Scientist: The target is an RNA pyrophosphohydrolase from Actinomycetes.

Target sequence: MGVSCSFVCHDGDRRILLHQRGPKSRDSREMWDSGAGELAFGEDFEECVRREVEEEFGATVLDLVQLGVANIRRTKAGLRTHWVSVQFAVRVDPDRVKPSEPDHIRNLTWFGEGELPADLHPALPDLLARAAPHLGWAGTGNGAKGQADDPASGAARG

Starting minibinder: MSEEEKNDRLMEFLQKAGEKARKLFEKLERGELTEEDREEVRRIKEEAIEKFSELPEPGAFTKEELEKAYDKVPDEELIEFFVKVGKFKWRRSR

The predicted pose of the binder on its target:
Amino acid sequence: MGVSCSFVCHDGDRRILLHQRGPKSRDSREMWDSGAGELAFGEDFEECVRREVEEEFGATVLDLVQLGVANIRRTKAGLRTHWVSVQFAVRVDPDRVKPSEPDHIRNLTWFGEGELPADLHPALPDLLARAAPHLGWAGTGNGAKGQADDPASGAARG
Amino acid sequence: MSEEEKNDRLMEFLQKAGEKARKLFEKLERGELTEEDREEVRRIKEEAIEKFSELPEPGAFTKEELEKAYDKVPDEELIEFFVKVGKFKWRRSR
Repeated sequence: MGVSCSFVCHDGDRRILLHQRGPKSRDSREMWDSGAGELAFGEDFEECVRREVEEEFGATVLDLVQLGVANIRRTKAGLRTHWVSVQFAVRVDPDRVKPSEPDHIRNLTWFGEGELPADLHPALPDLLARAAPHLGWAGTGNGAKGQADDPASGAARG
Repeated sequence: MSEEEKNDRLMEFLQKAGEKARKLFEKLERGELTEEDREEVRRIKEEAIEKFSELPEPGAFTKEELEKAYDKVPDEELIEFFVKVGKFKWRRSR
């Protein structure tokens, strides 16, 4: 079992920041993902998000909104585990964003509504549906029918 | 109850469970954890499993799946988990 944060960074101008997972991942998926990190013991979730945003993107969090909590399924060493992830929408300065861990991140890119790439991490659409009101989006990820809010991206940092 | 309300209630529960778990963690560090304390941890676990099973998401966990996932978790690891997961500021928007 585990505890994580998941987050989507945005510029406050209707664009979100995604990164493509690097070829060094075990499965070389190259899927687009928003960001996530495991909570350290003694750390609160806002501290975790600020640390992970800086570590992954070199960016300072300007504003942060907690969206909710979700279940995450993970398999670790052949064991199925349950993870709890707390979800955030995070505003950053787009002019200050850069990869801080280039071996793990490819193609750091801004996307507007309707511009999303095809190969999204499976949990990202539901996270985006929860974030949409805070992004000024019409809810393009549409998890409302299934009530989907799985932040697997929170645990999917490979 | 709406999905949003269920999520809010879970966050409130996790915050309260975290407060209890911090006290239990202090006792654990001193080697003073009692069987009553261990039963309290297990009651918190049972309530958490119930609430996690109520989350409406793709690939949602059933109560049975959660019970299996937590079946062999030591009490000490449960205490640490609840300390960690309770470390948020609950901010339901108005």

Every structure and every shift in binding discussed here comes from computation, with nothing measured.

What does V83L do to the starting design?

Colleague: It makes a much poorer predicted binder. Val83, in the binder's fourth helix, rests against the target's Phe41, while leucine finds no lasting contact. The binder's Phe25 also loses Phe41, and its Leu78 and Lys84 lose the target's Met1 and Val3, respectively. The longer side chain may disturb a closely fitted patch.

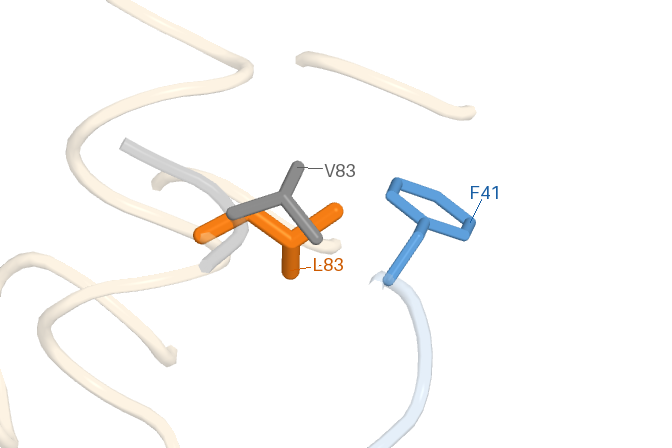
V83L beside the target's Phe41, with the old side chain in gray, the new one in orange and target residues in blue. The close-ups each come from a single predicted structure, whose polar contacts are dashed; only those that persist from model to model count as bonds in the text.

Scientist: What about N7D/E65P?

Colleague: That variant is a far poorer predicted binder, with no reliable placement on the target. In the reference, Asn7 of the first helix hydrogen-bonds to the backbone of the target's Val69, and Glu65 of the third forms a salt bridge with the target's Arg73. Aspartate lacks asparagine's hydrogen-bond donor, while proline removes the charge and can distort a helix. Either could be responsible.

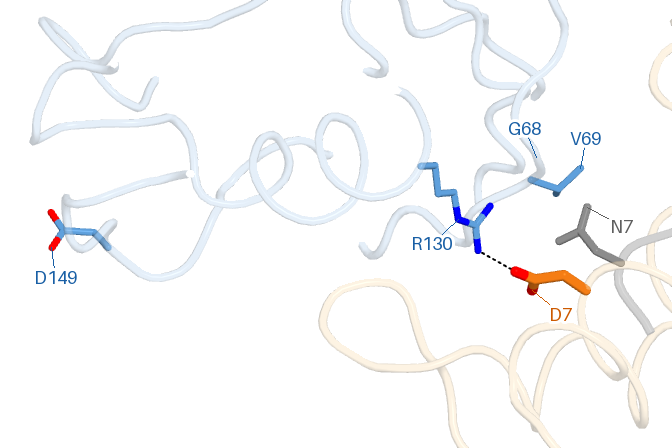
N7D with the target's Gly68, Val69 and Arg130.

Scientist: How does Y70S fare?

Colleague: It is a much poorer predicted binder. Tyr70, in the third helix, lies against the target's Met1 and His82 and hydrogen-bonds to the histidine. Serine only grazes Met1, and the binder's Leu55 and Phe61 lose contacts along the target's Ala70 to Ile72. A hydroxyl apparently needs the ring's reach and bulk to be useful here.

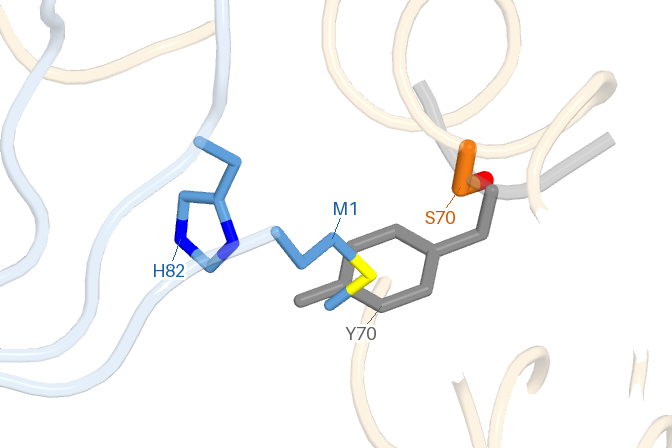
Y70S with the target's Met1 and His82.

Scientist: And L10K/L55V?

Colleague: Together they give a far poorer predicted binder. Leu10 in the first helix covers the target's Val69, and Leu55 in a binder loop meets the target's Ala70. Neither replacement keeps a consistent contact. Lysine brings charge to a nonpolar spot and valine shortens the reach, but their effects cannot be separated.

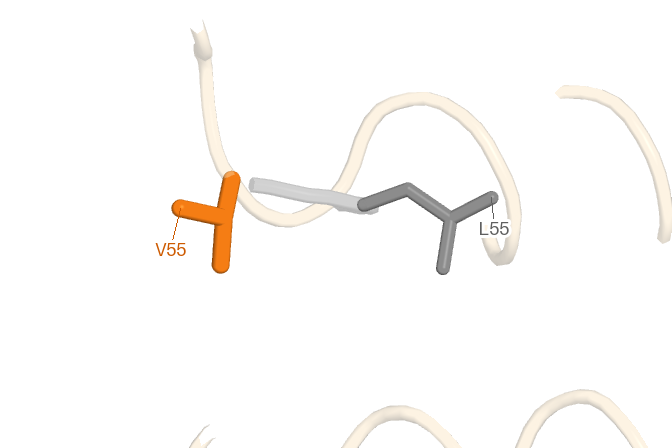
L55V, with the old binder laid onto the new pose and no target residue near enough to draw.

Scientist: What happens with L66H?

Colleague: The result is a much poorer predicted binder whose position on the target is uncertain. Leu66, in the third helix, normally sits against the target's His82. Histidine is flatter and more polar than leucine, so it may spoil that fit or the packing of the binder itself.

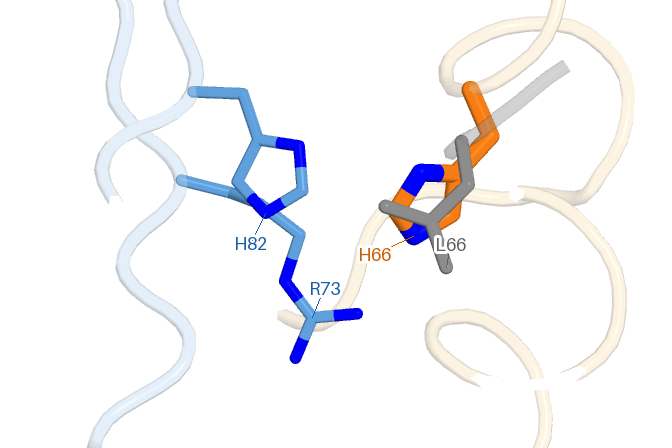
L66H near the target's Arg73 and His82.

Scientist: Where does P56E/E57I come out?

Colleague: As a poorer predicted binder. Both residues lie in the loop after the second helix, and position 56 makes no sustained target contact before or after. Glu57 hydrogen-bonds to the target's Asn71, including its backbone, whereas isoleucine simply touches the target's Ala70, which the binder's Leu55 loses. The missing bonds could matter, as could the loss of proline's stiffness.

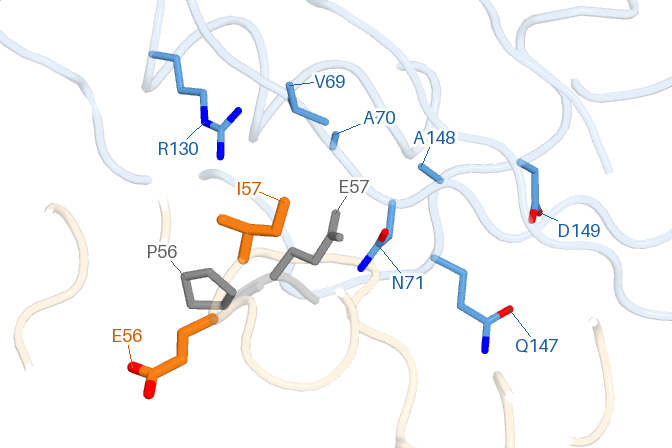
P56E/E57I near the target's Val69, Ala70, Asn71 and Arg130.

Scientist: What do the predictions say about F61Y/A69I?

Colleague: This is a better predicted binder, and it becomes the reference. In the same loop, Tyr61 keeps phenylalanine's contacts with the target's Asn71, Arg73 and His82, gives up packing against Ile72, and adds a hydrogen bond to the backbone of Thr81. In the third helix, Ile69 settles against His82, which alanine hardly reached. The added hydroxyl and the fuller nonpolar side chain both plausibly help, though neither can be credited alone.

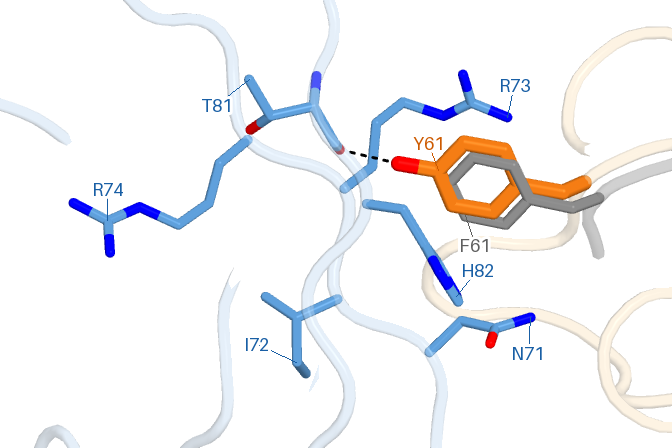
F61Y with the target's Asn71, Ile72, Arg73, Thr81 and His82.

Scientist: With those changes carried forward, what does K84Q do?

Colleague: It is about as good a predicted binder as the reference, which stays in place. Lys84, in the fourth helix, runs along the target's Val3, Leu39 and Phe41 and hydrogen-bonds to the Leu39 backbone. Glutamine keeps that bond and the contacts with Val3 and Phe41. The positive charge therefore seems dispensable.

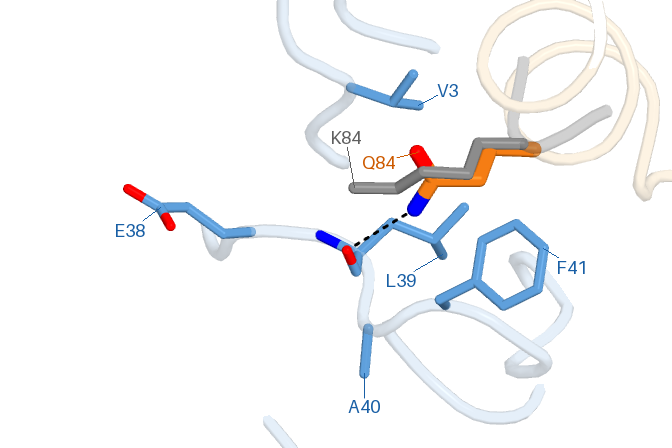
K84Q with the target's Val3, Leu39 and Phe41.

Scientist: And N7Q?

Colleague: Predicted binding is essentially unchanged, so Asn7 remains. Glutamine touches the target's Gly68 and Val69 and bonds to the Val69 backbone, just as asparagine does. This position seems to have room for a slightly longer amide.

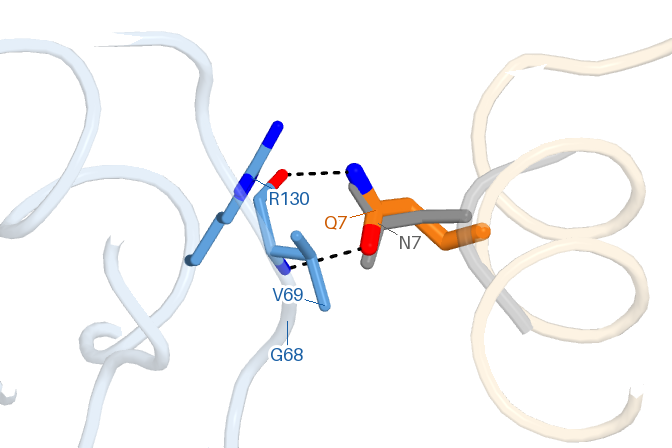
N7Q with the target's Gly68, Val69 and Arg130.

Scientist: What comes of F52D/K84V?

Colleague: A far poorer predicted binder, for which no dependable complex emerges. Phe52, in the second helix, nestles against the target's His82 and Val84, and its backbone bonds to the target's Asn71. Aspartate puts a small charged group in place of that ring, while valine at binder position 84 has no side-chain donor for the target's Leu39. This pair alone cannot apportion the loss.

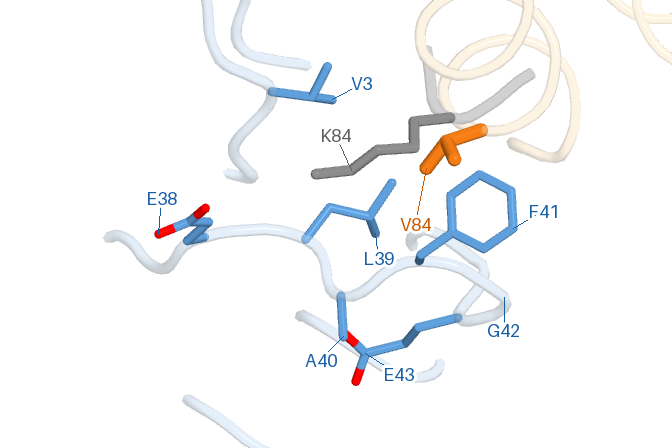
K84V near the target's Val3, Leu39 and Phe41, with the variant laid onto the earlier design's pose.

Scientist: Then how about K84V by itself?

Colleague: It is a poorer predicted binder, though less severely so. Valine retains the target's Val3 but loses Phe41 and Leu39, including the hydrogen bond. Since glutamine is tolerated, length and a donor appear to be what count. The comparison also suggests that F52D adds substantial damage in the paired variant.

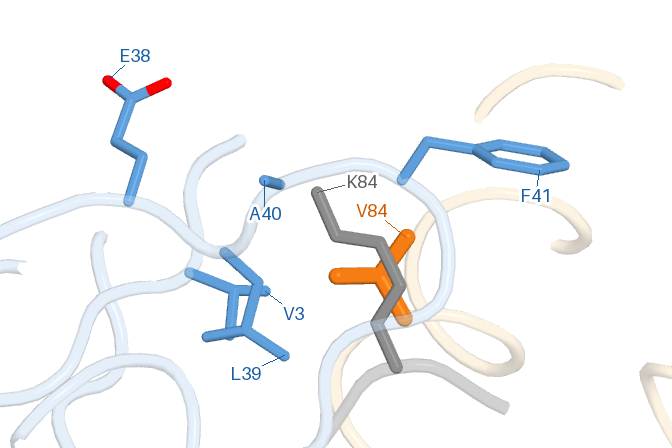
K84V with the target's Val3, Leu39 and Phe41.

Scientist: What is the effect of L55Y?

Colleague: The variant is a much poorer predicted binder. Leu55 fits against the target's Ala70 and Asn71, and tyrosine abandons both to hydrogen-bond with the target's Arg130. Other polar contacts appear, including a salt bridge from the binder's Glu57 to Arg130. However, the binder's Pro58 leaves the target's Ala123 and Asp126, and the backbone of its Gly59 lets go of Asn71. The large ring seems to displace the loop, and the new bonds do not compensate.

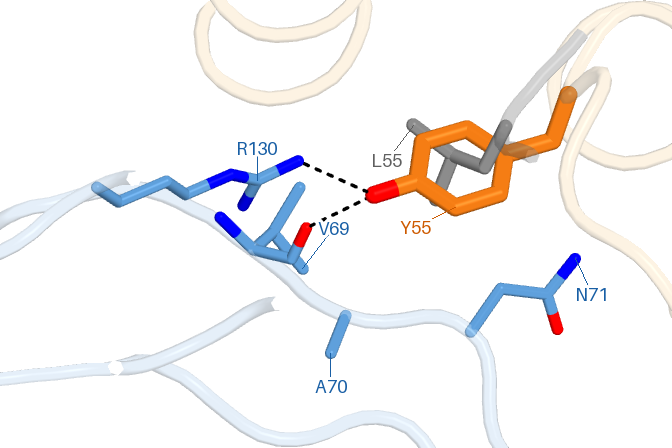
L55Y with the target's Ala70, Asn71 and Arg130.

Scientist: How does K89H compare?

Colleague: It is neither a better nor a poorer predicted binder to any clear degree, and Lys89 stays. In the binder's tail, lysine and histidine both merely brush the target's Gln66, so this side chain probably contributes little.

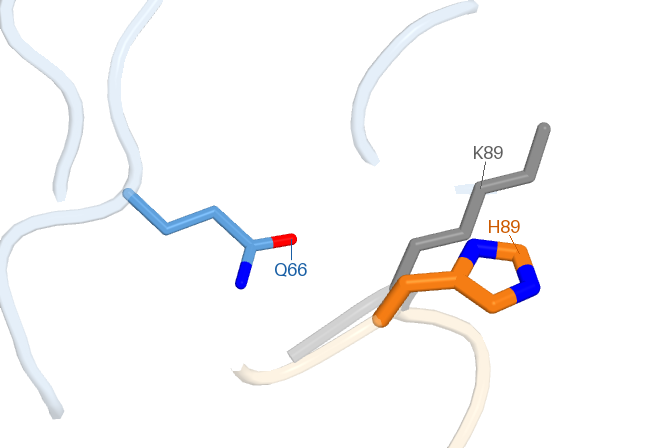
K89H beside the target's Gln66.

Scientist: What about Y61Q/Y70T?

Colleague: These changes produce a much poorer predicted binder with no trustworthy binding position. Both tyrosines contact the target's His82 in the reference, with Tyr61 also reaching the target's Asn71 and Arg73, and Tyr70 its Met1. Losing the rings probably strips away much of that packing. This agrees with Y70S, but leaves the separate cost of Y61Q unknown.

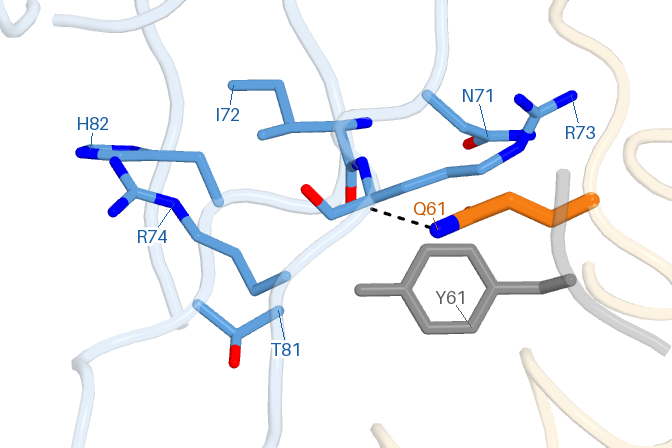
Y61Q with the target's Asn71, Arg73, Thr81 and His82.

Scientist: And K87L?

Colleague: That gives a poorer predicted binder. Lys87, at the end of the fourth helix, lies beside the target's Glu43 and Asp44. Leucine keeps Asp44 and a backbone-to-backbone hydrogen bond with the target's Phe45, but loses Glu43. A nonpolar side chain is presumably a weaker match for this acidic loop.

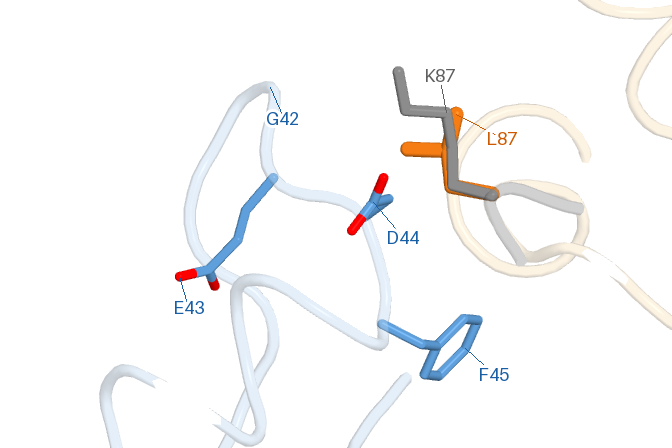
K87L with the target's Glu43, Asp44 and Phe45.

Scientist: What happens with L55Y/Y61R?

Colleague: The pair makes a far poorer predicted binder. Tyr55 again bonds to the target's Arg130, and the binder's Pro58 and Gly59 lose the same contacts as before. Arg61 hydrogen-bonds to the backbone of the target's Arg74 and Thr81, but leaves His82 and brings positive charge close to Arg73 and Arg80. Repulsion is plausible, although L55Y already causes a large drop alone.

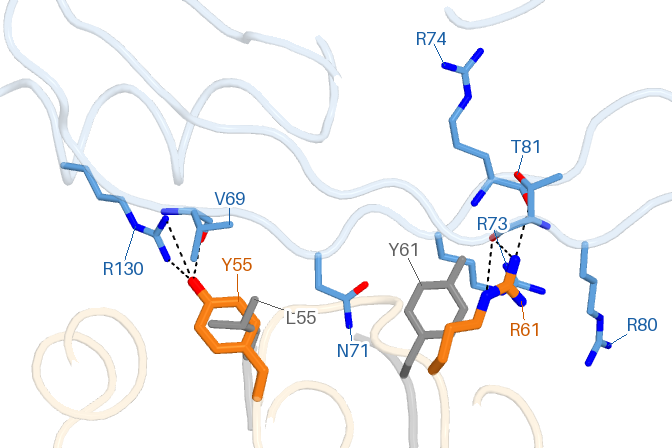
L55Y/Y61R with the target's Asn71, Arg73, Arg74, Arg80, Thr81 and Arg130.

Scientist: How does K87E turn out?

Colleague: It is a poorer predicted binder than the reference. Like leucine, glutamate holds on to the target's Asp44 and the backbone bond with Phe45 while losing Glu43. Neutral and negative replacements both fall short, which suggests that lysine's positive charge or long reach is useful beside these acids.

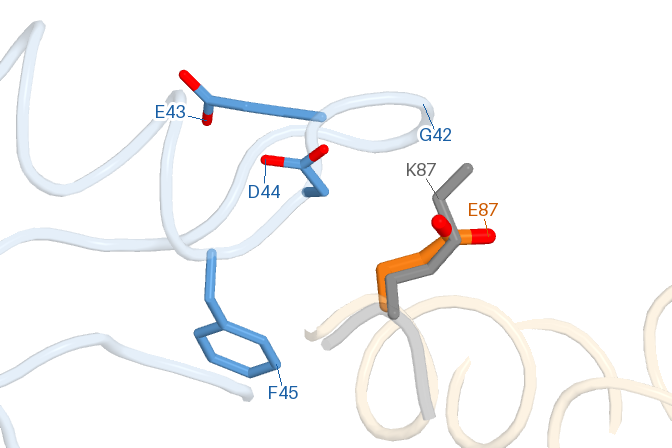
K87E with the target's Glu43, Asp44 and Phe45.

Scientist: What does F88L do?

Colleague: It yields a better predicted binder and is kept. Just past the fourth helix, Phe88 touches the target's Phe45 and Gln66. Leucine keeps Phe45 and trades Gln66 for the nonpolar Val86. The binder's Lys87 now also leans against Phe45, and the backbone of its Lys89 bonds to Gln66, although its first helix gives up some packing. The smaller, more flexible side chain may let the tail sit more snugly.

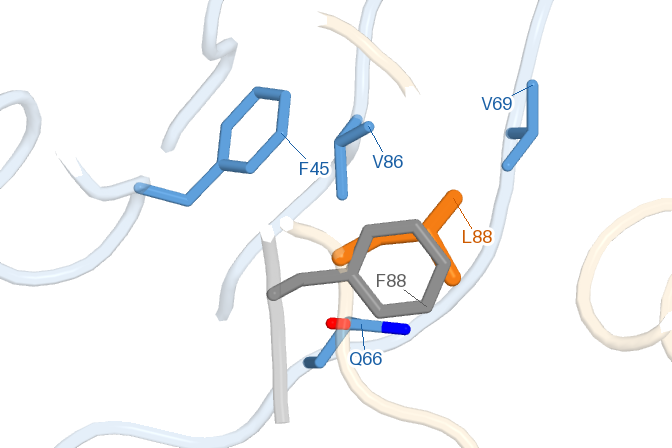
F88L with the target's Phe45, Gln66, Val69 and Val86.

Scientist: Which design is best overall?

Colleague: The one carrying F61Y/A69I/F88L. It is a far better predicted binder than the starting design, and its interface is modelled with confidence.

Final sequence: MSEEEKNDRLMEFLQKAGEKARKLFEKLERGELTEEDREEVRRIKEEAIEKFSELPEPGAYTKEELEKIYDKVPDEELIEFFVKVGKLKWRRSR

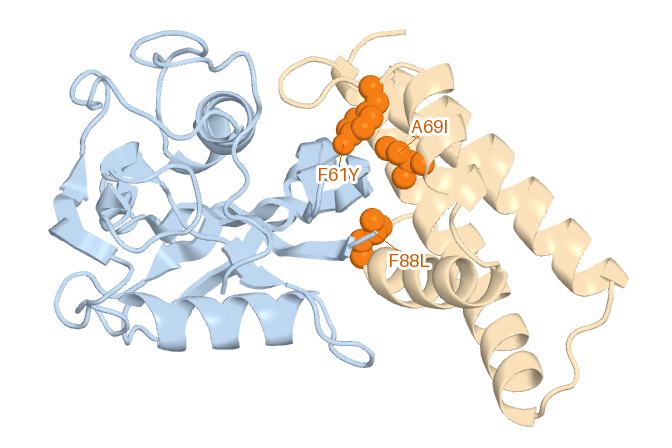
The whole final complex, with the target in pale blue, the binder in pale orange and the side chains that differ from the start as orange spheres.

Scientist: So what does this target want from a binder?

Colleague: The predictions favor aromatic and nonpolar side chains around the target's His82, supplied by the binder's Phe52, Tyr61, Leu66, Ile69 and Tyr70, with both tyrosines also making hydrogen bonds. Along the target's strand from Val69 to Arg73, they favor leucines at binder positions 10 and 55, an amide at 7, and a loop placed to make backbone hydrogen bonds. The binder's Glu65 complements the target's Arg73 and Arg80. Support for positions 10, 52, 61, 65 and 69 is less direct, because they change only in pairs.

Around the target's Val3 and its stretch from Leu39 to Phe45, the predictions favor a compact valine at binder position 83, a long hydrogen-bond donor at 84, lysine at 87 and leucine at 88. They argue against extra bulk at 55 or 83, short side chains at 70 or 84, histidine at 66, and leucine or glutamate at 87. Positive charge near the target's arginines also looks risky, as do new hydrogen bonds that cost the binder its existing fit.